Scientist: The surface in question is one helix, with nearby strands and loops, of an Actinomycetes protein from the 2,4'-dihydroxyacetophenone dioxygenase family. A helical minibinder covers it.

Target: MQPIAVSTDIPLEIAVDAIPDDDRVWVPQAPGVFFRPLFINTVTGQWCNLLKVTRSGIVSRHRHPGIVVGYVVKGEWKYDEHEWTAREGGFVYEPPGEIHTLRVPEHCTEMITFFNISGAMIYLDDDGRQAGYEDAFTKLDMCRAHYAGNGLGAGYADQFRR

Starting binder: SRLDEMPEEFIERFERDLERYYEQNKEMYLDLIRKARENGGEEELYEVIIGSYARMFLAQYMLDLSPEQREAAYEYVVEYFRREADEFLRSQ

This is the structural model for those sequences.
């Protein structure tokens, strides 16, 4: 019996502390809203990060054409459009297509959720018009700008790019 | 400009959208520009920040523009962000 050959084309794995002591890893997205990149796949358009929110209230109104999977690390949040609350330790699967108003309740002073996003986030204004757009490529650019400016170096984000 | 080939309505919207995008993001953008100066001020650092913001803005326009128009739009937006960075640095 011959051993199974292992391809030399297999991409490198990623294994990191999701929340390291170095606060510079957190990329500002909006007032009180930060993300920490973990995996940015520029071939498939999948991207994963932690989202950290340090205030209550509406974080965003958006639509995602692909699926989103979430796991709540700390705190809680909900979509105004649904009855359920994503609580600490909770898992969320979000089908494509719905409009979501993400809210952190007033009693929650810090929320951290892992999100795995397929494709894009389309941000909406009150009239439902597109007011913003994010995907793996814009997230990579956002990381590069932040890390270039904060001393980690623009190349720091490349360890998460596949 | 090389964008002159687009309908006047598109150009007006594009410029309005760029100004709105800058106003929404300028605090974060200029904070990064200031930090880049504090971290050595190398032109490469500014080019990364400026280029990244130009690409992030243009992501919504990629299907509306030919490859030649995309290049012209990128140069226009890069120059917009560069002027803002230069003005900010002079004021500090």
């Amino acid at each position: 019996m011959q051993p199974i050959a292992v391809s030399t084309d297999i991409p490198l794995e990623i294994a990191v502390d999701a929340i390291p002591d170095d606060d510079r890893v957190w990329v500002p997205q909006a007032p009180g809203v930060f993300f920490r990149p973990l995996f940015i796949n520029t071939v498939t358009g999948q991207w994963c990060n932690l989202l950290k929110v340090t205030r209550s209230g509406i974080v965003s109104r958006h639509r995602h054409p692909g699926i989103v999977v979430g796991y709540v690390v700390k705190g809680e949040w909900k979509y105004d459009e649904h009855e359920w609350t994503a609580r600490e330790g909770g898992f969320v699967y979000e089908p494509p297509g719905e409009i979501h108003t993400l809210r952190v309740p007033e009693h929650c002073t810090e929320m951290i959720t892992f999100f795995n996003i397929s494709g894009a986030m389309i941000y909406l204004d009150d009239d439902g018009r597109q007011a913003g757009y994010e995907d793996a490529f814009t997230k990579l650019d956002m990381c590069r700008a932040h890390y270039a400016g904060n001393g980690l170096g623009a190349g720091y984000a490349d360890q998460f790019r596949r | 400009s090389r964008l002159d080939e687009m309908p006047e309505e598109f150009i007006e919207r594009f410029e309005r959208d760029l100004e709105r995008y800058y106003e929404q993001n300028k605090e974060m953008y200029l904070d990064l520009i200031r930090k880049a100066r504090e971290n050595g001020g190398e032109e490469e650092l500014y080019e990364v920040i400026i280029g990244s913001y130009a690409r992030m803005f243009l992501a919504q326009y990629m299907l509306d523009l030919s490859p030649e128009q995309r290049e012209a739009a990128y140069e226009y937006v890069v120059e917009y962000f560069r002027r803002e960075a230069d003005e900010f640095l002079r004021s500090q």

Colleague: The binder's first two helices lie against target residues 138 to 149 and reach P28, Q29 and Y133. All structures and changes in binding here are computed, and no measurement confirms them.

Scientist: Mutations are in the binder, and each mutant is compared with the working design, the best so far. Take I49V/S52D. Both residues touch target A145, and S52 also hydrogen-bonds to the backbone of D141.

Colleague: It scores far below the start, with no reliable pose. An aspartate beside target D141 probably repels it, though valine may contribute.

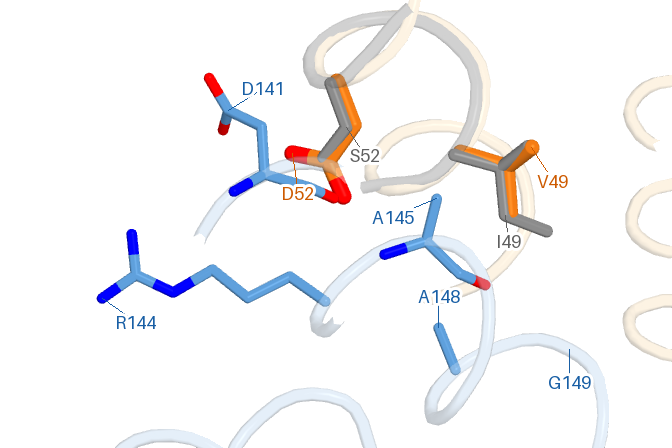
S52D and I49V overlaid on the earlier pose near D141 and A145, with old side chains gray, new ones orange and target residues blue. These views use one predicted model apiece and draw its polar contacts as dashes; the description keeps to bonds found in a majority of the models.

Scientist: And A36S/S52D? A36 only grazes target G149.

Colleague: Predicted binding is far weaker, and again the placement is uncertain. The shared S52D is the likely cause, although it never appears alone.

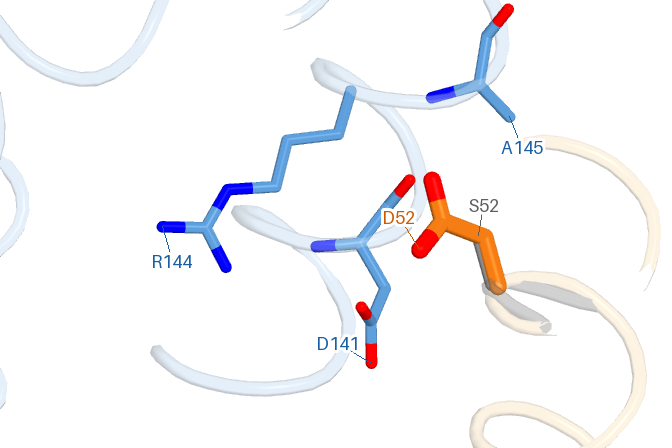
S52D overlaid on the earlier pose beside target D141, R144 and A145.

Scientist: What about R20H/A36E? R20 has no lasting target contact.

Colleague: That underperforms in silico. E36 brushes target A148 and G149, and binder N39 loses its hydrogen bond to the G149 backbone. Glutamate may crowd this end of the helix.

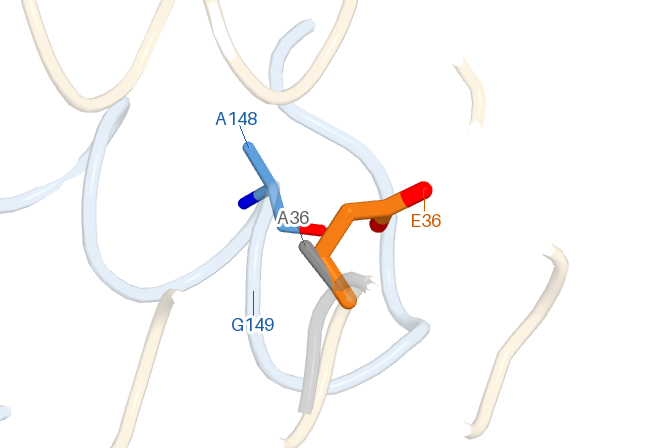
A36E beside target A148 and G149.

Scientist: N39Q/L45E/I49V/M56L? Besides those N39 and I49 contacts, L45 grazes target A148, and M56 rests on T138, D141 and M142.

Colleague: It is inferior by the score. Q39 bonds to the backbone of target G149 and G151, E45 to that of A154, and L56 keeps methionine's partners. But V49 hardly reaches A145, the S52 hydrogen bond goes, and contacts with target Q29 and Y133 are lost. Looser packing may outweigh the new bonds.

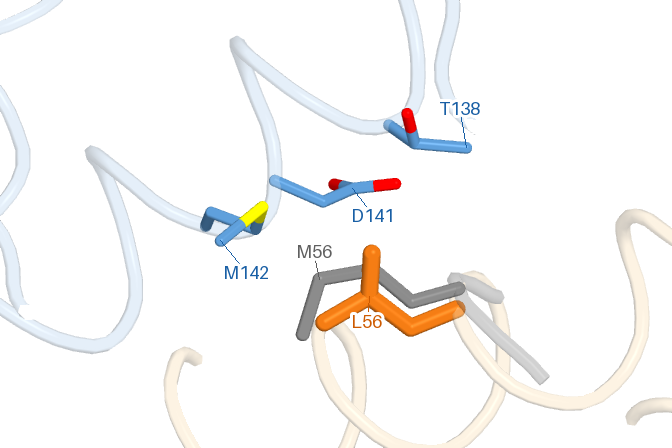
M56L against target T138, D141 and M142.

Scientist: And N39Q/L45D, at those same spots by target G149 and A148?

Colleague: This scores above the start and becomes the working design. Q39 bonds to the backbone of target G151 instead of G149, while D45 only skims A148. These small shifts don't reveal which mutation helps.

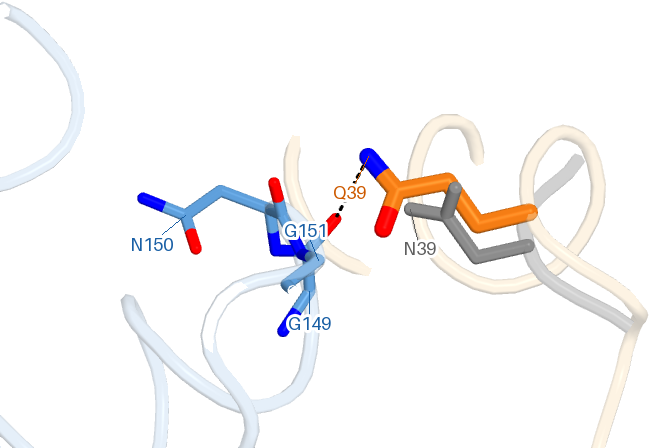
N39Q near target G149, N150 and G151.

Scientist: Next is M28F/G51E/L63P/Y74F. Only M28 steadily touches the target, at P28 and Q29.

Colleague: Predicted binding is stronger, and all four carry forward. F28 lies on target P28, A30 and P31, while the other three stay out of contact. Binder A36 gains a backbone hydrogen bond with G149 and Q60 meets G132, though S52 loses its bond and R55 nears the like-charged R144. An aromatic ring plausibly suits the prolines, but its share isn't isolated.

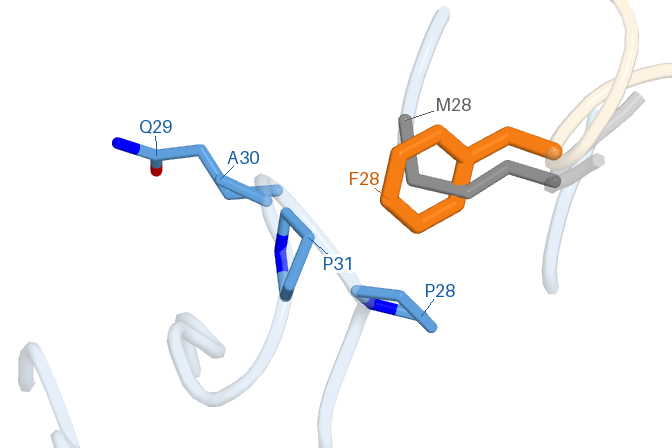
M28F beside target P28, Q29, A30 and P31.

Scientist: L32Y/I49V? L32 sits on target A145 and H146, and I49 on A145.

Colleague: It underperforms badly in silico, and no convincing pose emerges. Tyrosine may be too bulky there, while valine may leave A145 less covered.

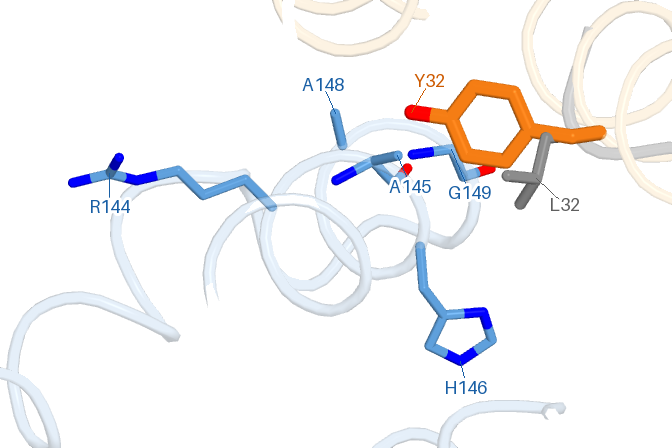
L32Y overlaid on the earlier pose near target A145, H146 and G149.

Scientist: How about A59W/Q60Y? Both touch target Y133, and Q60 also meets G132.

Colleague: The mutant scores below the working design. W59 spreads over target Y133, D135, F137 and T138 and hydrogen-bonds to D135, while Y60 keeps only Y133. The added contacts don't explain the decline.

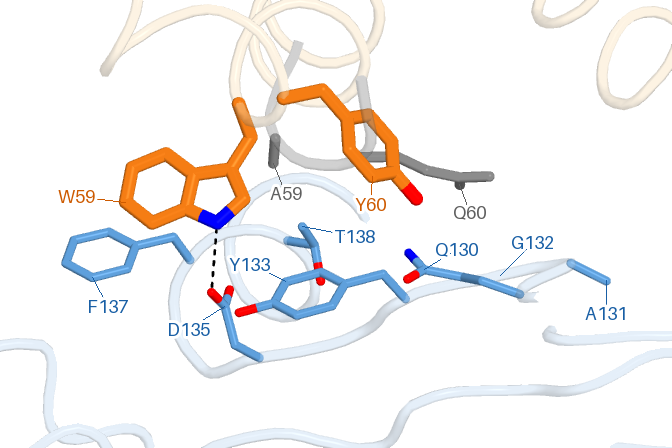
A59W and Q60Y near target G132, Y133, D135, F137 and T138.

Scientist: L32I/R55W? L32 covers target A145 and H146, and R55 forms a salt bridge with D141.

Colleague: Predicted binding is weaker. I32 shifts off A145 to touch H146, G149 and N150, W55 scarcely reaches D141, and binder Q60 leaves G132. Losing the charge pair is a likely cost, though isoleucine's branched shape may matter too.

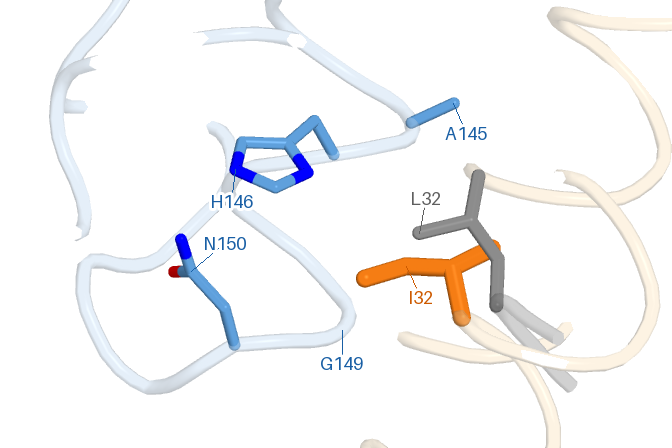
L32I near target A145, H146, G149 and N150.

Scientist: F28E/V48E? F28 covers the target's prolines, and V48 nestles against R144, A148 and A154.

Colleague: It is far inferior by the score and has no dependable pose. Both mutations put charge onto largely nonpolar contacts, which is probably costly even with R144 nearby.

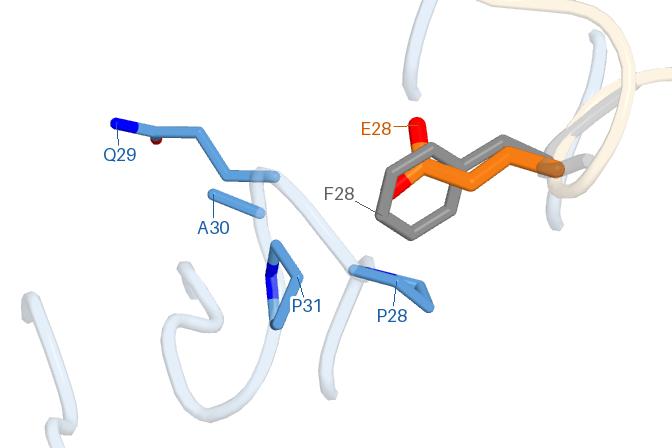
F28E overlaid on the earlier pose beside target P28, Q29, A30 and P31.

Scientist: What of S52H/A59Q? S52 lies against target D141, and A59 against Y133.

Colleague: That scores far below the working design, with its position unresolved. Both small residues grow, so crowding is a reasonable guess.

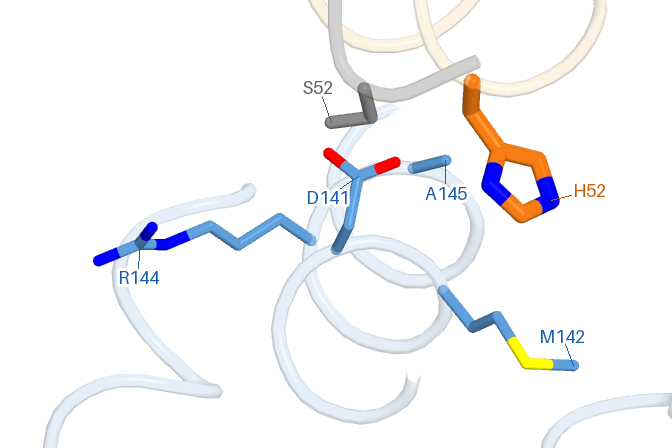
S52H near target D141, M142, R144 and A145.

Scientist: L32I/D45Y/R55E/A59L? The old residues meet target A145 and H146, A148, D141, and Y133, respectively.

Colleague: Predicted binding is much weaker, without a trustworthy pose. R55E would turn attraction to D141 into repulsion, but three other mutations could share the blame.

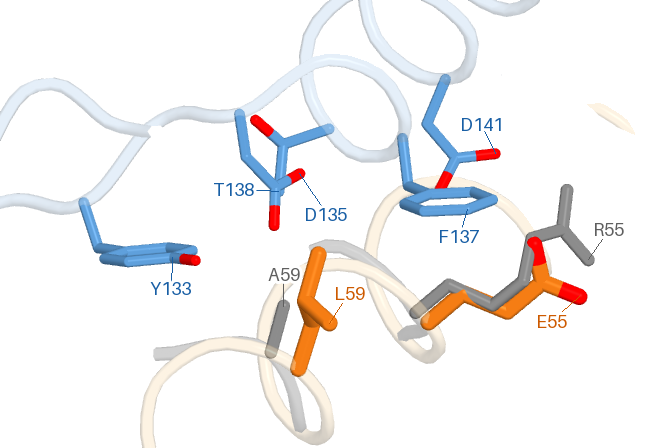
R55E and A59L overlaid on the earlier pose near target Y133, T138 and D141.

Scientist: Q24L/Q39A/I49V/M56N? Q24 grazes target A131, Q39 touches N150, I49 covers A145, and M56 spans T138, D141 and M142.

Colleague: In silico it underperforms by a wide margin, and no clear binding mode remains. A short, polar asparagine probably cannot replace methionine's hydrophobic packing, and positions 39 and 49 shrink too.

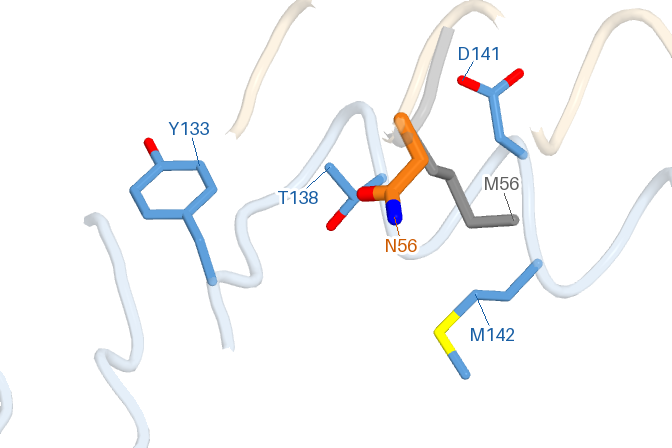
M56N overlaid on the earlier pose near target Y133, T138, D141 and M142.

Scientist: L32F/Q60W? L32 rests on target A145 and H146, and Q60 on G132 and Y133.

Colleague: It scores far below the working design. Yet F32 adds target P28 and M142, and W60 adds hydrogen bonds with Q130 and A131. The contacts leave the loss unexplained, though the larger rings may strain the fit.

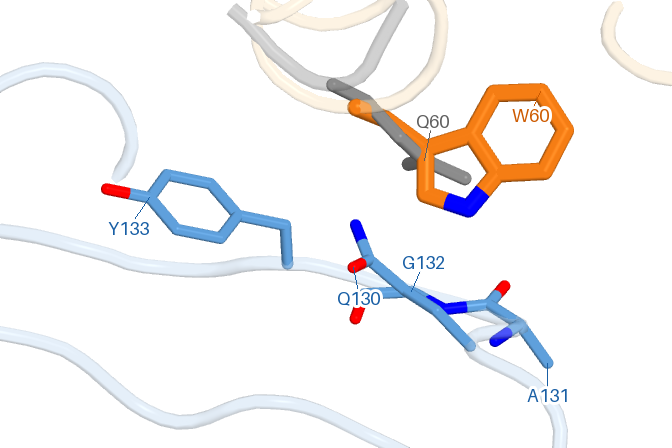
Q60W beside target Q130, A131, G132 and Y133.

Scientist: A36L/I49D? A36 has its backbone bond with target G149, and I49 covers A145.

Colleague: By the score it is greatly inferior. The binder adopts a different pose, with L36 out of steady contact and D49 against target P28. Burying a charge on A145 or adding bulk by G149 could each upset the original fit.

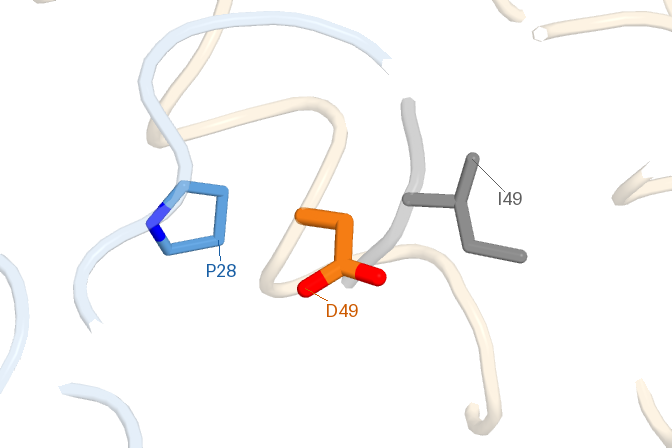
I49D near target P28, with the old binder overlaid on the new pose.

Scientist: F14V/Q39N? F14 makes no steady target contact, and Q39 leans on N150.

Colleague: It outperforms the working design in silico and replaces it. The restored N39 keeps N150 and regains the G149 backbone bond, while V14 stays off the target. Binder L32 now meets G149, D45 settles on A148, and Q60 bonds to the A131 backbone. The shorter amide may fit better in this setting, but V14 could help indirectly.

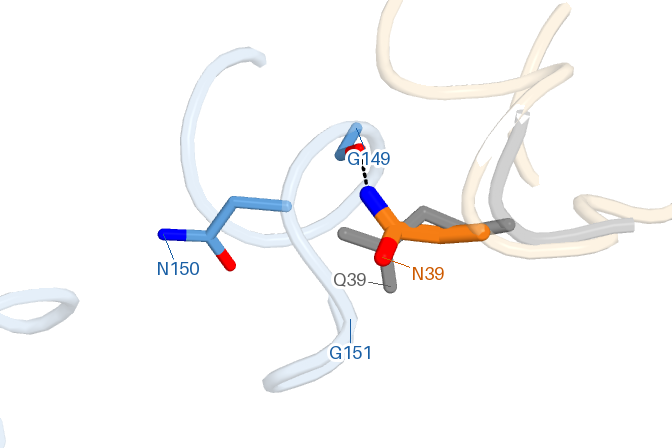
Q39N near target G149, N150 and G151.

Scientist: E8P/Y46F? Neither residue stays in contact with the target.

Colleague: It scores about level, so the working design stands. Binder A36 packs closer to target G149, but both new residues remain outside the interface, which probably explains the lack of change.

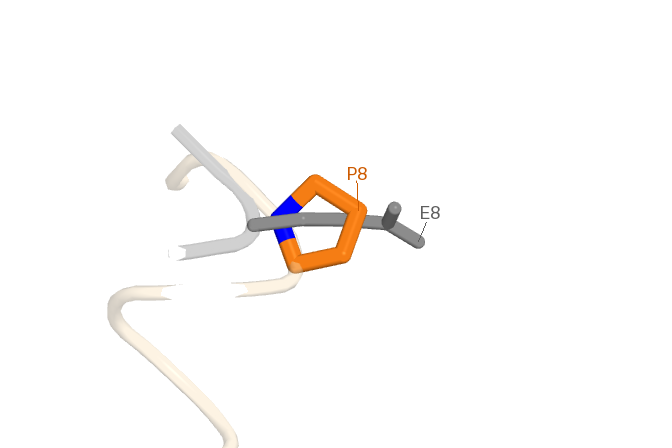
E8P, with no target residue close enough to be drawn.

Scientist: V48L/I49N/S52N/A59D? V48 meets target R144, A148 and A154, I49 meets A145, S52 meets D141, and A59 just brushes Y133 and T138.

Colleague: Predicted binding falls far short of the working design's, and the pose is uncertain. Extra bulk and polarity along the binder's second helix probably spoil its close fit.

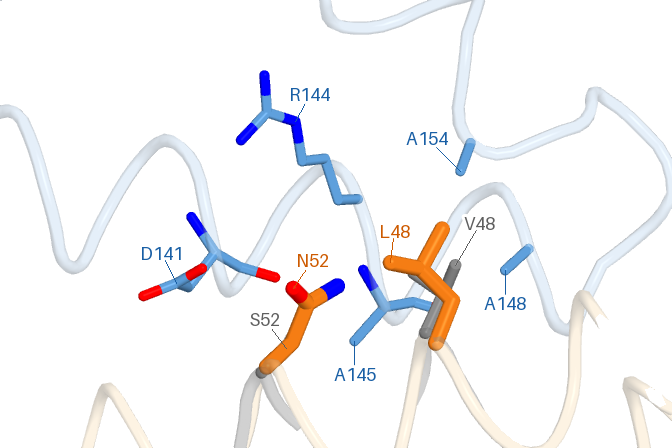
V48L and S52N overlaid on the earlier pose near target D141, R144, A145, A148 and A154.

Scientist: Which design is best overall?

Colleague: The one carrying F14V/M28F/L45D/G51E/L63P/Y74F relative to the start, with N39 restored. It scores far above the start, and its predicted interface is confident.

Final binder: SRLDEMPEEFIERVERDLERYYEQNKEFYLDLIRKARENGGEEEDYEVIIESYARMFLAQYMPDLSPEQREAAFEYVVEYFRREADEFLRSQ

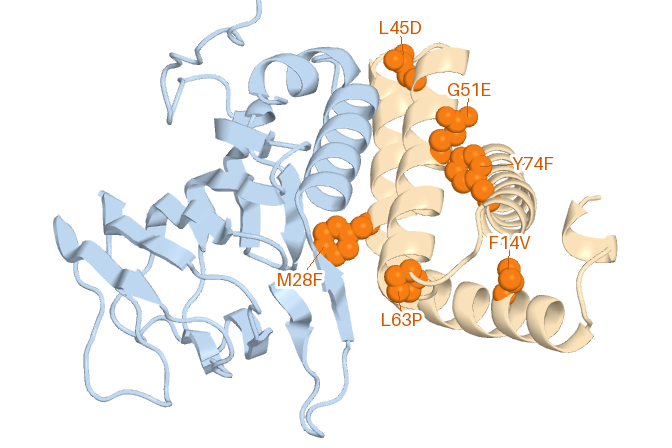
The final complex, with the target pale blue, the binder pale orange and side chains that differ from the start as orange spheres.

Scientist: So what does this target want from a binder?

Colleague: The predictions favor a close, mostly hydrophobic fit on its helix. Binder L32, I49 and Y53 cover target A145, V48 sits by A148 and A154, and M56 spans T138, D141 and M142. Target D141 is best met by a small S52 and a positive R55. At the edges, they favor aromatic F28 on the target's prolines, a small A36 and the N39 amide at the G149 backbone, and Q60 by A131 to Y133.

They disfavor acids facing D141, charged or polar replacements at binder positions 28, 48, 49 and 56, and added bulk at 32, 36, 52, 59 and 60, even where contacts increase. Every mutant changes several residues, so each single-position preference remains an inference.